An arginine stands out on the leucine-rich helical face of this target, a HAMP domain-containing protein from a Myxococcales bacterium. An 87-residue minibinder lies along that face with two helices. All structures and binding effects described here are predicted by computation, and none has been measured in a laboratory.

Target sequence, possibly a single domain: MIISLDVAQRIRVELTRLKRLRDGVLDAARAGDPSRTLTRAEELGCALDNTLGLVDAVLEAVEEDQPSGLEPQPALPRAPRARPTALRSKRGS

Starting binder, the initial lead: MSKKAALIDALRDGKNIIRAIIRIFRAAFRRARRRPRGGTRDDRDDREKIILRIIVLLIAAWSPFRRLLEIVLEDIIDDAKDRKKKR

The predicted pose of the binder on its target:
Amino acid sequence: MIISLDVAQRIRVELTRLKRLRDGVLDAARAGDPSRTLTRAEELGCALDNTLGLVDAVLEAVEEDQPSGLEPQPALPRAPRARPTALRSKRGS
Amino acid sequence: MSKKAALIDALRDGKNIIRAIIRIFRAAFRRARRRPRGGTRDDRDDREKIILRIIVLLIAAWSPFRRLLEIVLEDIIDDAKDRKKKR
């Protein structure tokens, strides 16, 4: 079973980006800037989710033991269900 | 029953753990955005502390997973190169 070299190399690129994003989160935290820390952490979470999508494709290919010429796509609509939440923010404290 | 099979299983388990932490992080973030007026400053500080704790957990869990992933990727890349040579 052969997994595309391109997919593996793309994951390695994402790992480099994740290191930079992690360092950005830590730098913001050390600077005592919780707003920036949360913003950087959201960016990190999105990048992690993308990377795990590629990992899913690798694991699926290994389990199926069938080579594919197609690059895996994160076509999963499991992105956070952007329910237009009924604004029930009635909690006054 | 090779070391390779054990590495794949460990990678699968690690992926599931990281994804669960991301889901917890997103839920906490979503709650914070849905309640922009939490009344007092203490309520806002509490939400931020919870989210920061989840971030620390995520970073801590990621490091060993990344190392495992790099091992698996190197093996995949090496197999691809061997198959090109093996013609």

What does R34→A/R37→A/W62→V/L73→I do? Neither binder arginine has a steady partner, while on helix 2, W62 touches target L15, L18 and L48, and L73 touches A8 and I11.

Result: Predicted binding is improved, making this the current lead. V62 retains only target L48 and I73 keeps its partners, while binder I18, L58 and I59 gain contacts. Removing the bulky tryptophan may let the helices settle, though no replacement is tested alone.

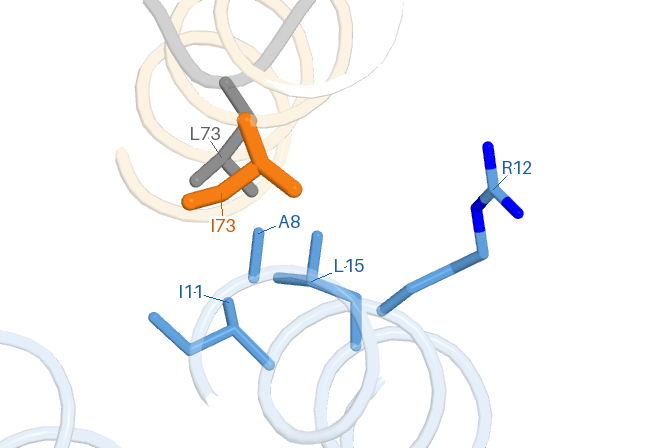
L73→I beside target A8 and I11, with the old side chain gray, the new one orange and target residues blue. Here and below, any dashes link polar atoms that lie close in one sampled model; the text goes by what most predictions agree on, which may be fewer bonds.

How does E74→T/I76→L/R83→N fare? Binder E74 forms a salt bridge with target R12, I76 rests on I3, and R83 grazes I2.

Result: Predicted binding is essentially unchanged, so the lead stays. L76 still meets target I3, while T74 and N83 have no steady partners, suggesting that the bridge is dispensable.

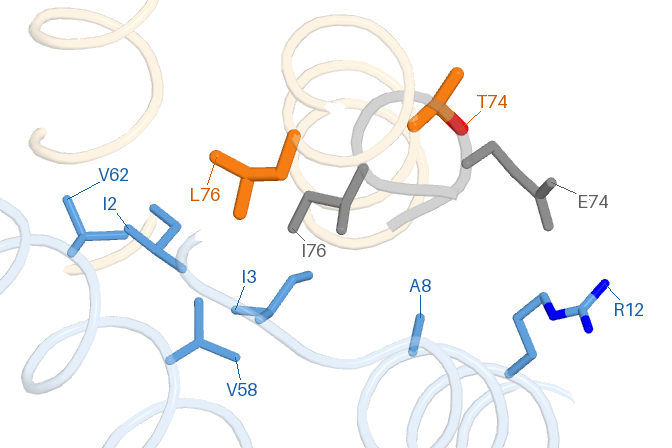
I76→L/E74→T near target I3 and R12.

What follows from L11→M/K15→L/R19→L on helix 1? Binder L11 touches target V55, while K15 and R19 both lie against L52 and pair with D56.

Result: The design comes out behind in the prediction. The binder shifts, M11 loses contact, and both new leucines meet target L48. Leucine cannot pair with aspartate, so the lost bridges may have held the helix in register.

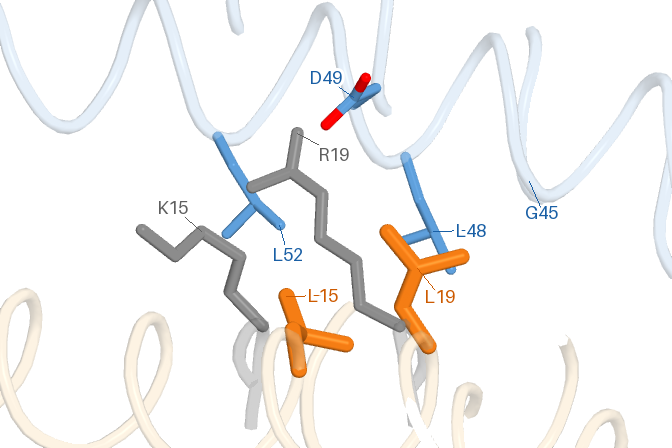
K15→L/R19→L near target G45, L48 and L52, with the old binder overlaid on the new pose.

What about I22→Y/S63→Y/R66→D? Binder I22 touches target L48, and S63 hydrogen-bonds to that prominent target arginine, R22. Binder R66 lies along target L15, L18 and K19, hydrogen-bonding to the L15 backbone.

Result: Predicted binding is reduced. Y22 meets target G45 and D49, and D49 loses its bridge to binder R26. Y63 rests on target R22 and D66 pairs with it, apparently too little compensation for the lost contacts.

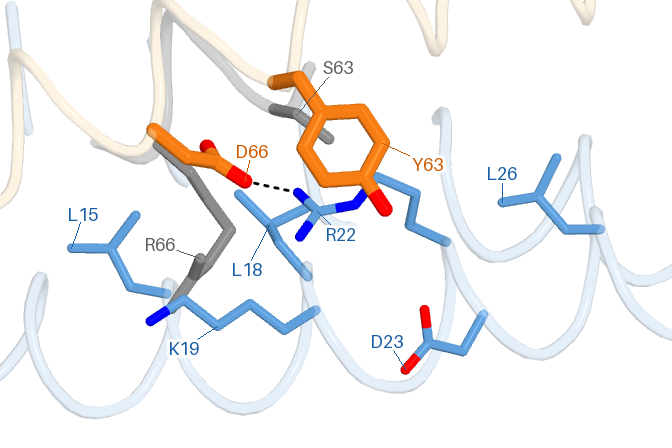
R66→D/S63→Y near target L15, K19 and R22.

Does I8→Y/I77→L/R83→M matter? Binder I8 touches target V62, I77 touches L5 and A8, and R83 brushes I2.

Result: The set is predicted to be tolerated, without displacing the lead. Y8 adds target L59, L77 trades L5 for R12, and M83 has no lasting partner. These peripheral positions seem accommodating.

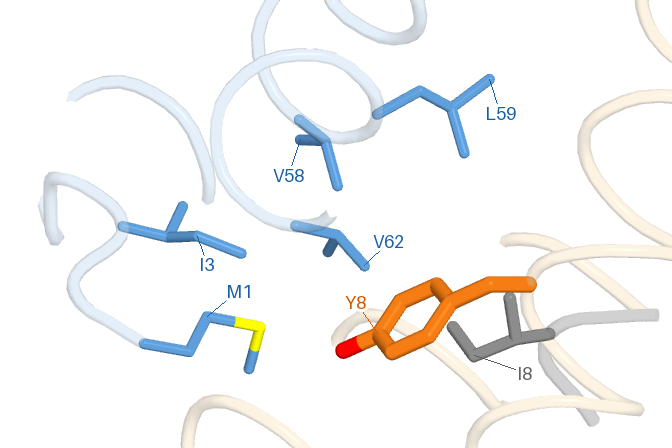
I8→Y beside target L59 and V62.

What happens with L11→N/L58→Y/L69→I? Binder L11 meets target V55, L58 covers L44 and L48, and L69 sits among I11, L15 and V55.

Result: The modelled interface deteriorates sharply, leaving no reliable binding arrangement. Changing polarity, bulk and branching at once may disrupt the hydrophobic fit, but there are no dependable contacts to inspect.

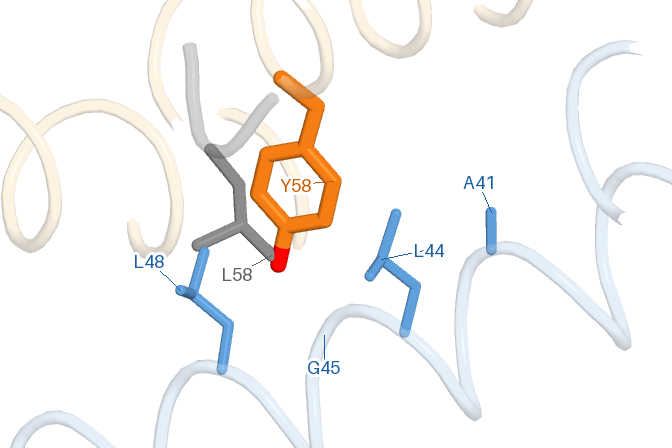
L58→Y beside target L44 and L48.

And K4→E/F29→L/L58→F/L69→E? Binder K4 grazes target M1, F29 leans on E42, and L58 and L69 occupy the hydrophobic patches just described.

Result: This is predicted to be very damaging, and the binder cannot be placed confidently. A charged glutamate among nonpolar target residues is one plausible cause.

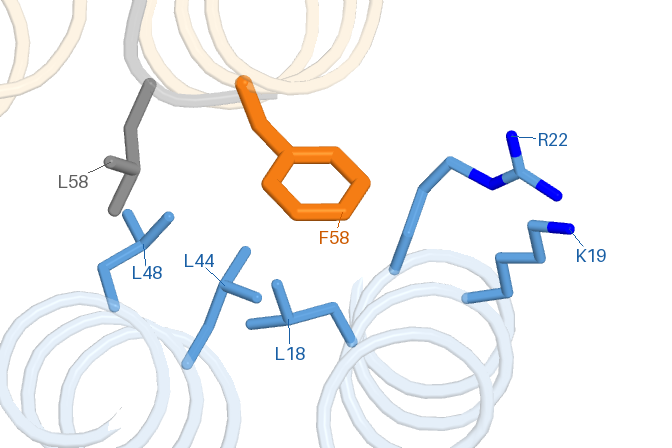
L58→F near target R22, L44 and L48.

Where does I18→Q/S63→M/L69→I land? Binder I18 touches target L48 and L52, S63 bonds to R22, and L69 contacts I11, L15 and V55.

Result: It falls far behind in the prediction. Q18 loses target L48, M63 touches R22 without a hydrogen bond, and I69 loses I11. Isoleucine branches nearer the backbone than leucine and may fit poorly here, although the other replacements could contribute.

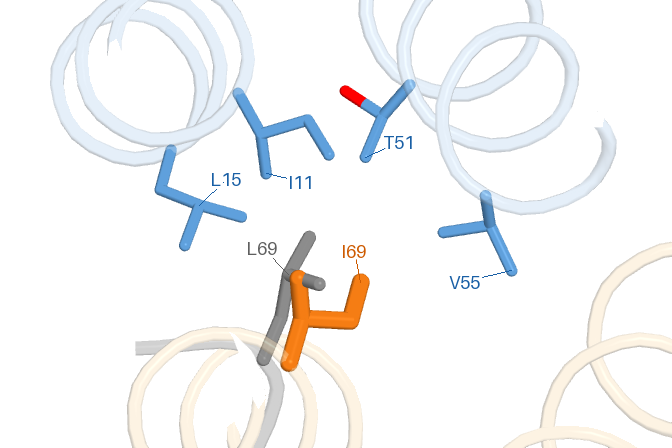
L69→I among target I11, L15 and V55.

What is the effect of R19→N/F29→M/L69→P? Binder R19 pairs with target D56, F29 touches E42, and L69 fills the patch around I11.

Result: Predicted binding is greatly reduced, with no trustworthy placement. Proline tends to break helices and asparagine cannot form a salt bridge, so either may be responsible.

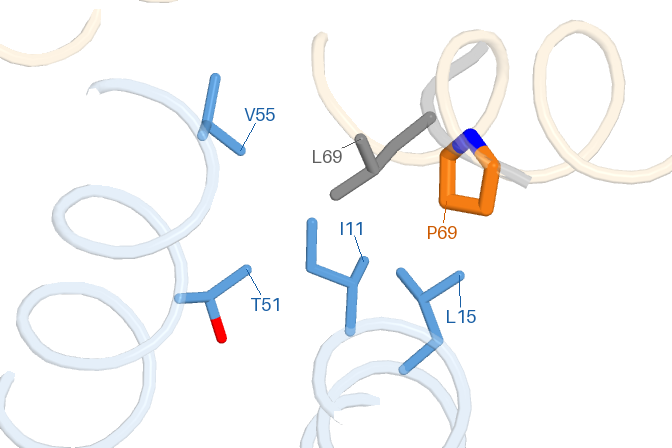
L69→P near target I11, L15 and V55, with the variant overlaid on the earlier pose.

What does I77→H do alone? Binder I77 rests against target L5 and A8.

Result: The replacement is predicted to be helpful and joins the current lead. H77 keeps only target L5, while binder L11 gains target L59 and binder V62 trades target L48 for L18 and R22. A more polar residue may suit this edge, but the contacts do not clearly explain the gain.

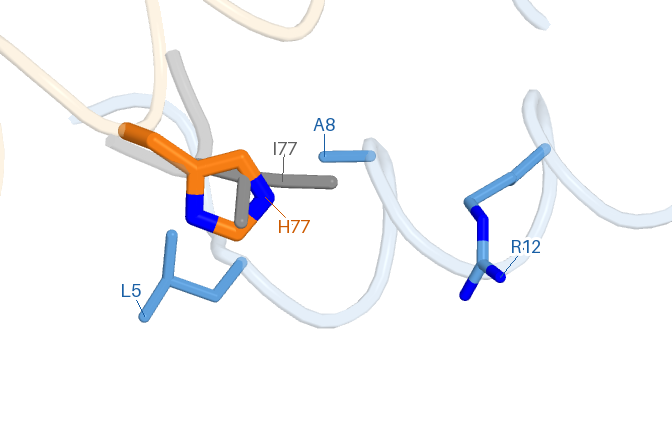
I77→H near target L5, A8 and R12.

How does L11→F/F29→R/V72→F compare? Binder L11 touches target V55 and L59, F29 touches L38 and E42, and V72 just reaches V58.

Result: The combination is predicted to be very harmful, and no dependable complex emerges. An added aromatic ring might crowd the interface, but this design cannot separate the replacements.

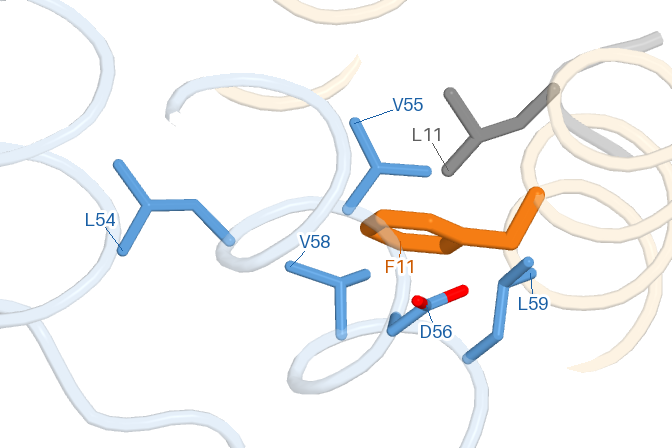
L11→F near target V55 and L59, with the variant overlaid on the earlier pose.

What comes of K15→D/R66→L/I73→M? Binder K15 bridges to target D56, R66 bonds to the L15 backbone, and I73 touches A8, I11 and R12.

Result: The modelled interface deteriorates badly. L66 keeps its packing without the hydrogen bond, and M73 loses target R12. D15 gives up the bridge and puts a negative charge near target D56, so repulsion is a likely contributor.

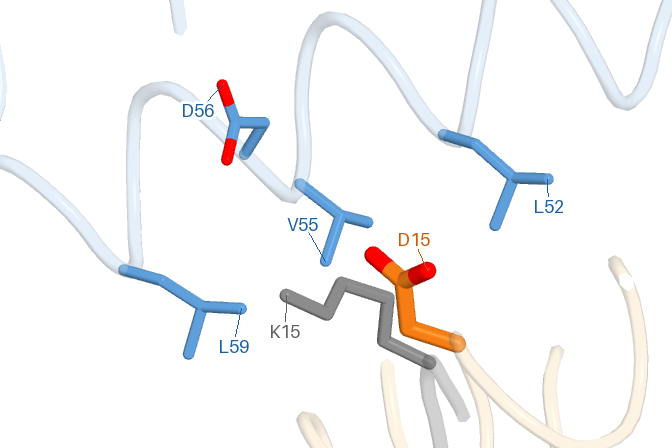
K15→D beside target L52, V55 and D56.

What if helix 2 carries L58→K/F65→Y/L69→M? Binder L58 touches target L44 and L48, F65 covers L48, T51 and L52, and L69 meets I11, L15 and V55.

Result: Predicted binding is severely reduced and the binder shifts. K58 now meets target R22, Y65 meets L15, and M69 meets R12 and L15. The added charge and hydroxyl probably suit the leucine-rich stripe poorly.

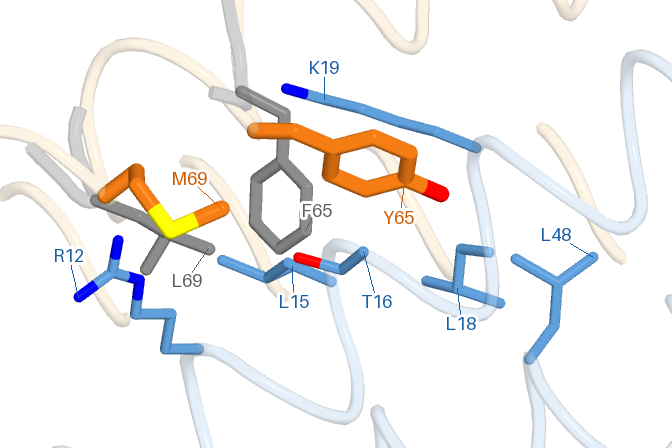
L69→M/F65→Y near target R12 and L15, with the old binder overlaid on the new pose.

Does I59→L make a difference? Binder I59 lies against target R22, V25 and L26.

Result: It is predicted to be harmless, and the lead stands. L59 keeps the same partners, suggesting that either branching pattern fits.

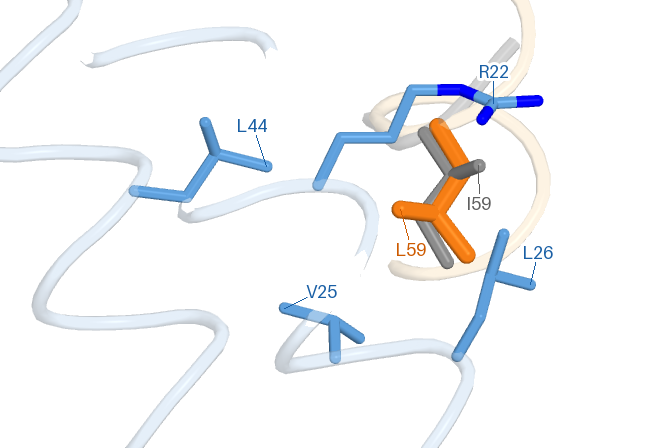
I59→L beside target R22, V25 and L26.

How about F29→R/R66→M/K81→R? Binder F29 touches target L38 and E42, R66 runs along L15, L18 and K19, and K81 has no regular partner.

Result: The design comes out ahead in the prediction and becomes the current lead. R29 keeps its neighbours and adds a salt bridge to target E42. M66 loses the backbone hydrogen bond but extends its packing to target R22, while R81 stays free. Charge pairing and methionine's flexible nonpolar chain may both help.

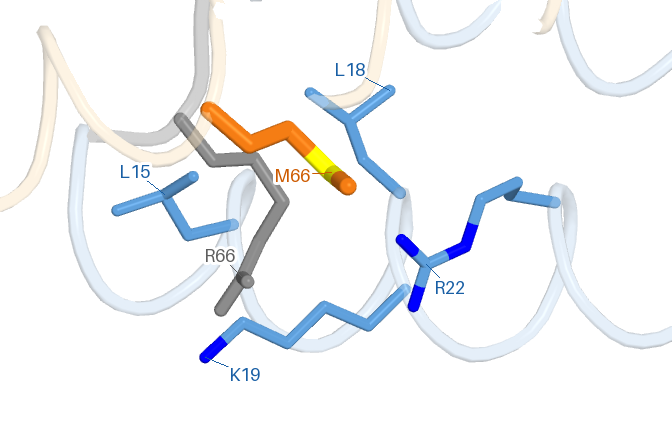
R66→M beside target L15, L18, K19 and R22.

What does I18→L/S63→E/V72→F bring? Binder I18 touches target L48 and L52, S63 hydrogen-bonds to R22, and V72 has no steady contact.

Result: The modelled interface improves, and all three are kept. L18 retains only target L52, E63 forms a salt bridge with R22, and F72 reaches I3, I11 and V58. The bridge and wider packing plausibly contribute. With F29→R and V72→F both accommodated, L11→F becomes the main suspect in their earlier combination, although the surrounding sequence differs.

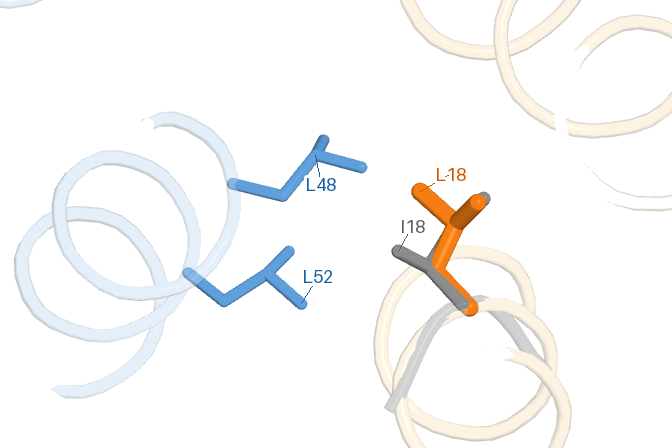
I18→L beside target L48 and L52.

This design is the best overall, far ahead of the start in the prediction and with a confidently modelled interface: MSKKAALIDALRDGKNILRAIIRIFRAARRRARARPAGGTRDDRDDREKIILRIIVLLIAAVEPFMRLLEIFIEDIHDDARDRKKKR

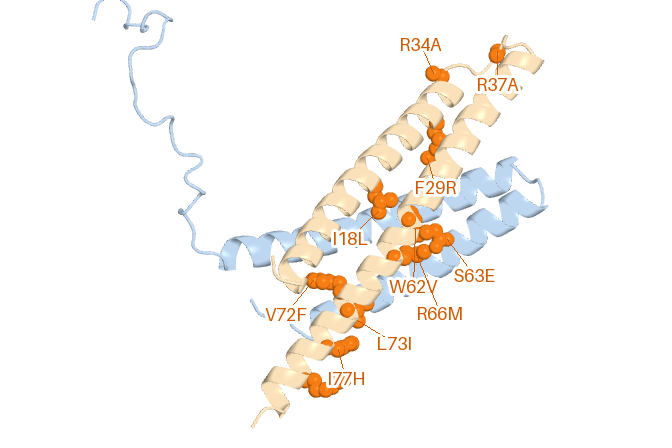
The final complex, with the target pale blue, the binder pale orange and side chains that differ from the start as orange spheres.

For this target, the predictions favor a hydrophobic centre bordered by complementary charges. Binder L18, I22, L58, V62 and F65 cover target L44, L48 and L52, while M66, L69, F72 and I73 cover the region around target I11 and L15. Position 59 accepts isoleucine or leucine, and histidine is preferred to isoleucine at 77.

Around that centre, they favor positive side chains on helix 1: R12 for target E63, K15 and R19 for D56, R26 for D49, and R29 for E42. On helix 2, negative E63 and E70 face target R22 and K19.

The predictions argue against removing the positive charges at binder positions 15 and 19, or replacing the leucines at 11, 58 and 69. Every design that alters L69 falls far behind, even with a similar side chain. These warnings come from combined replacements, so the share of each position remains an inference.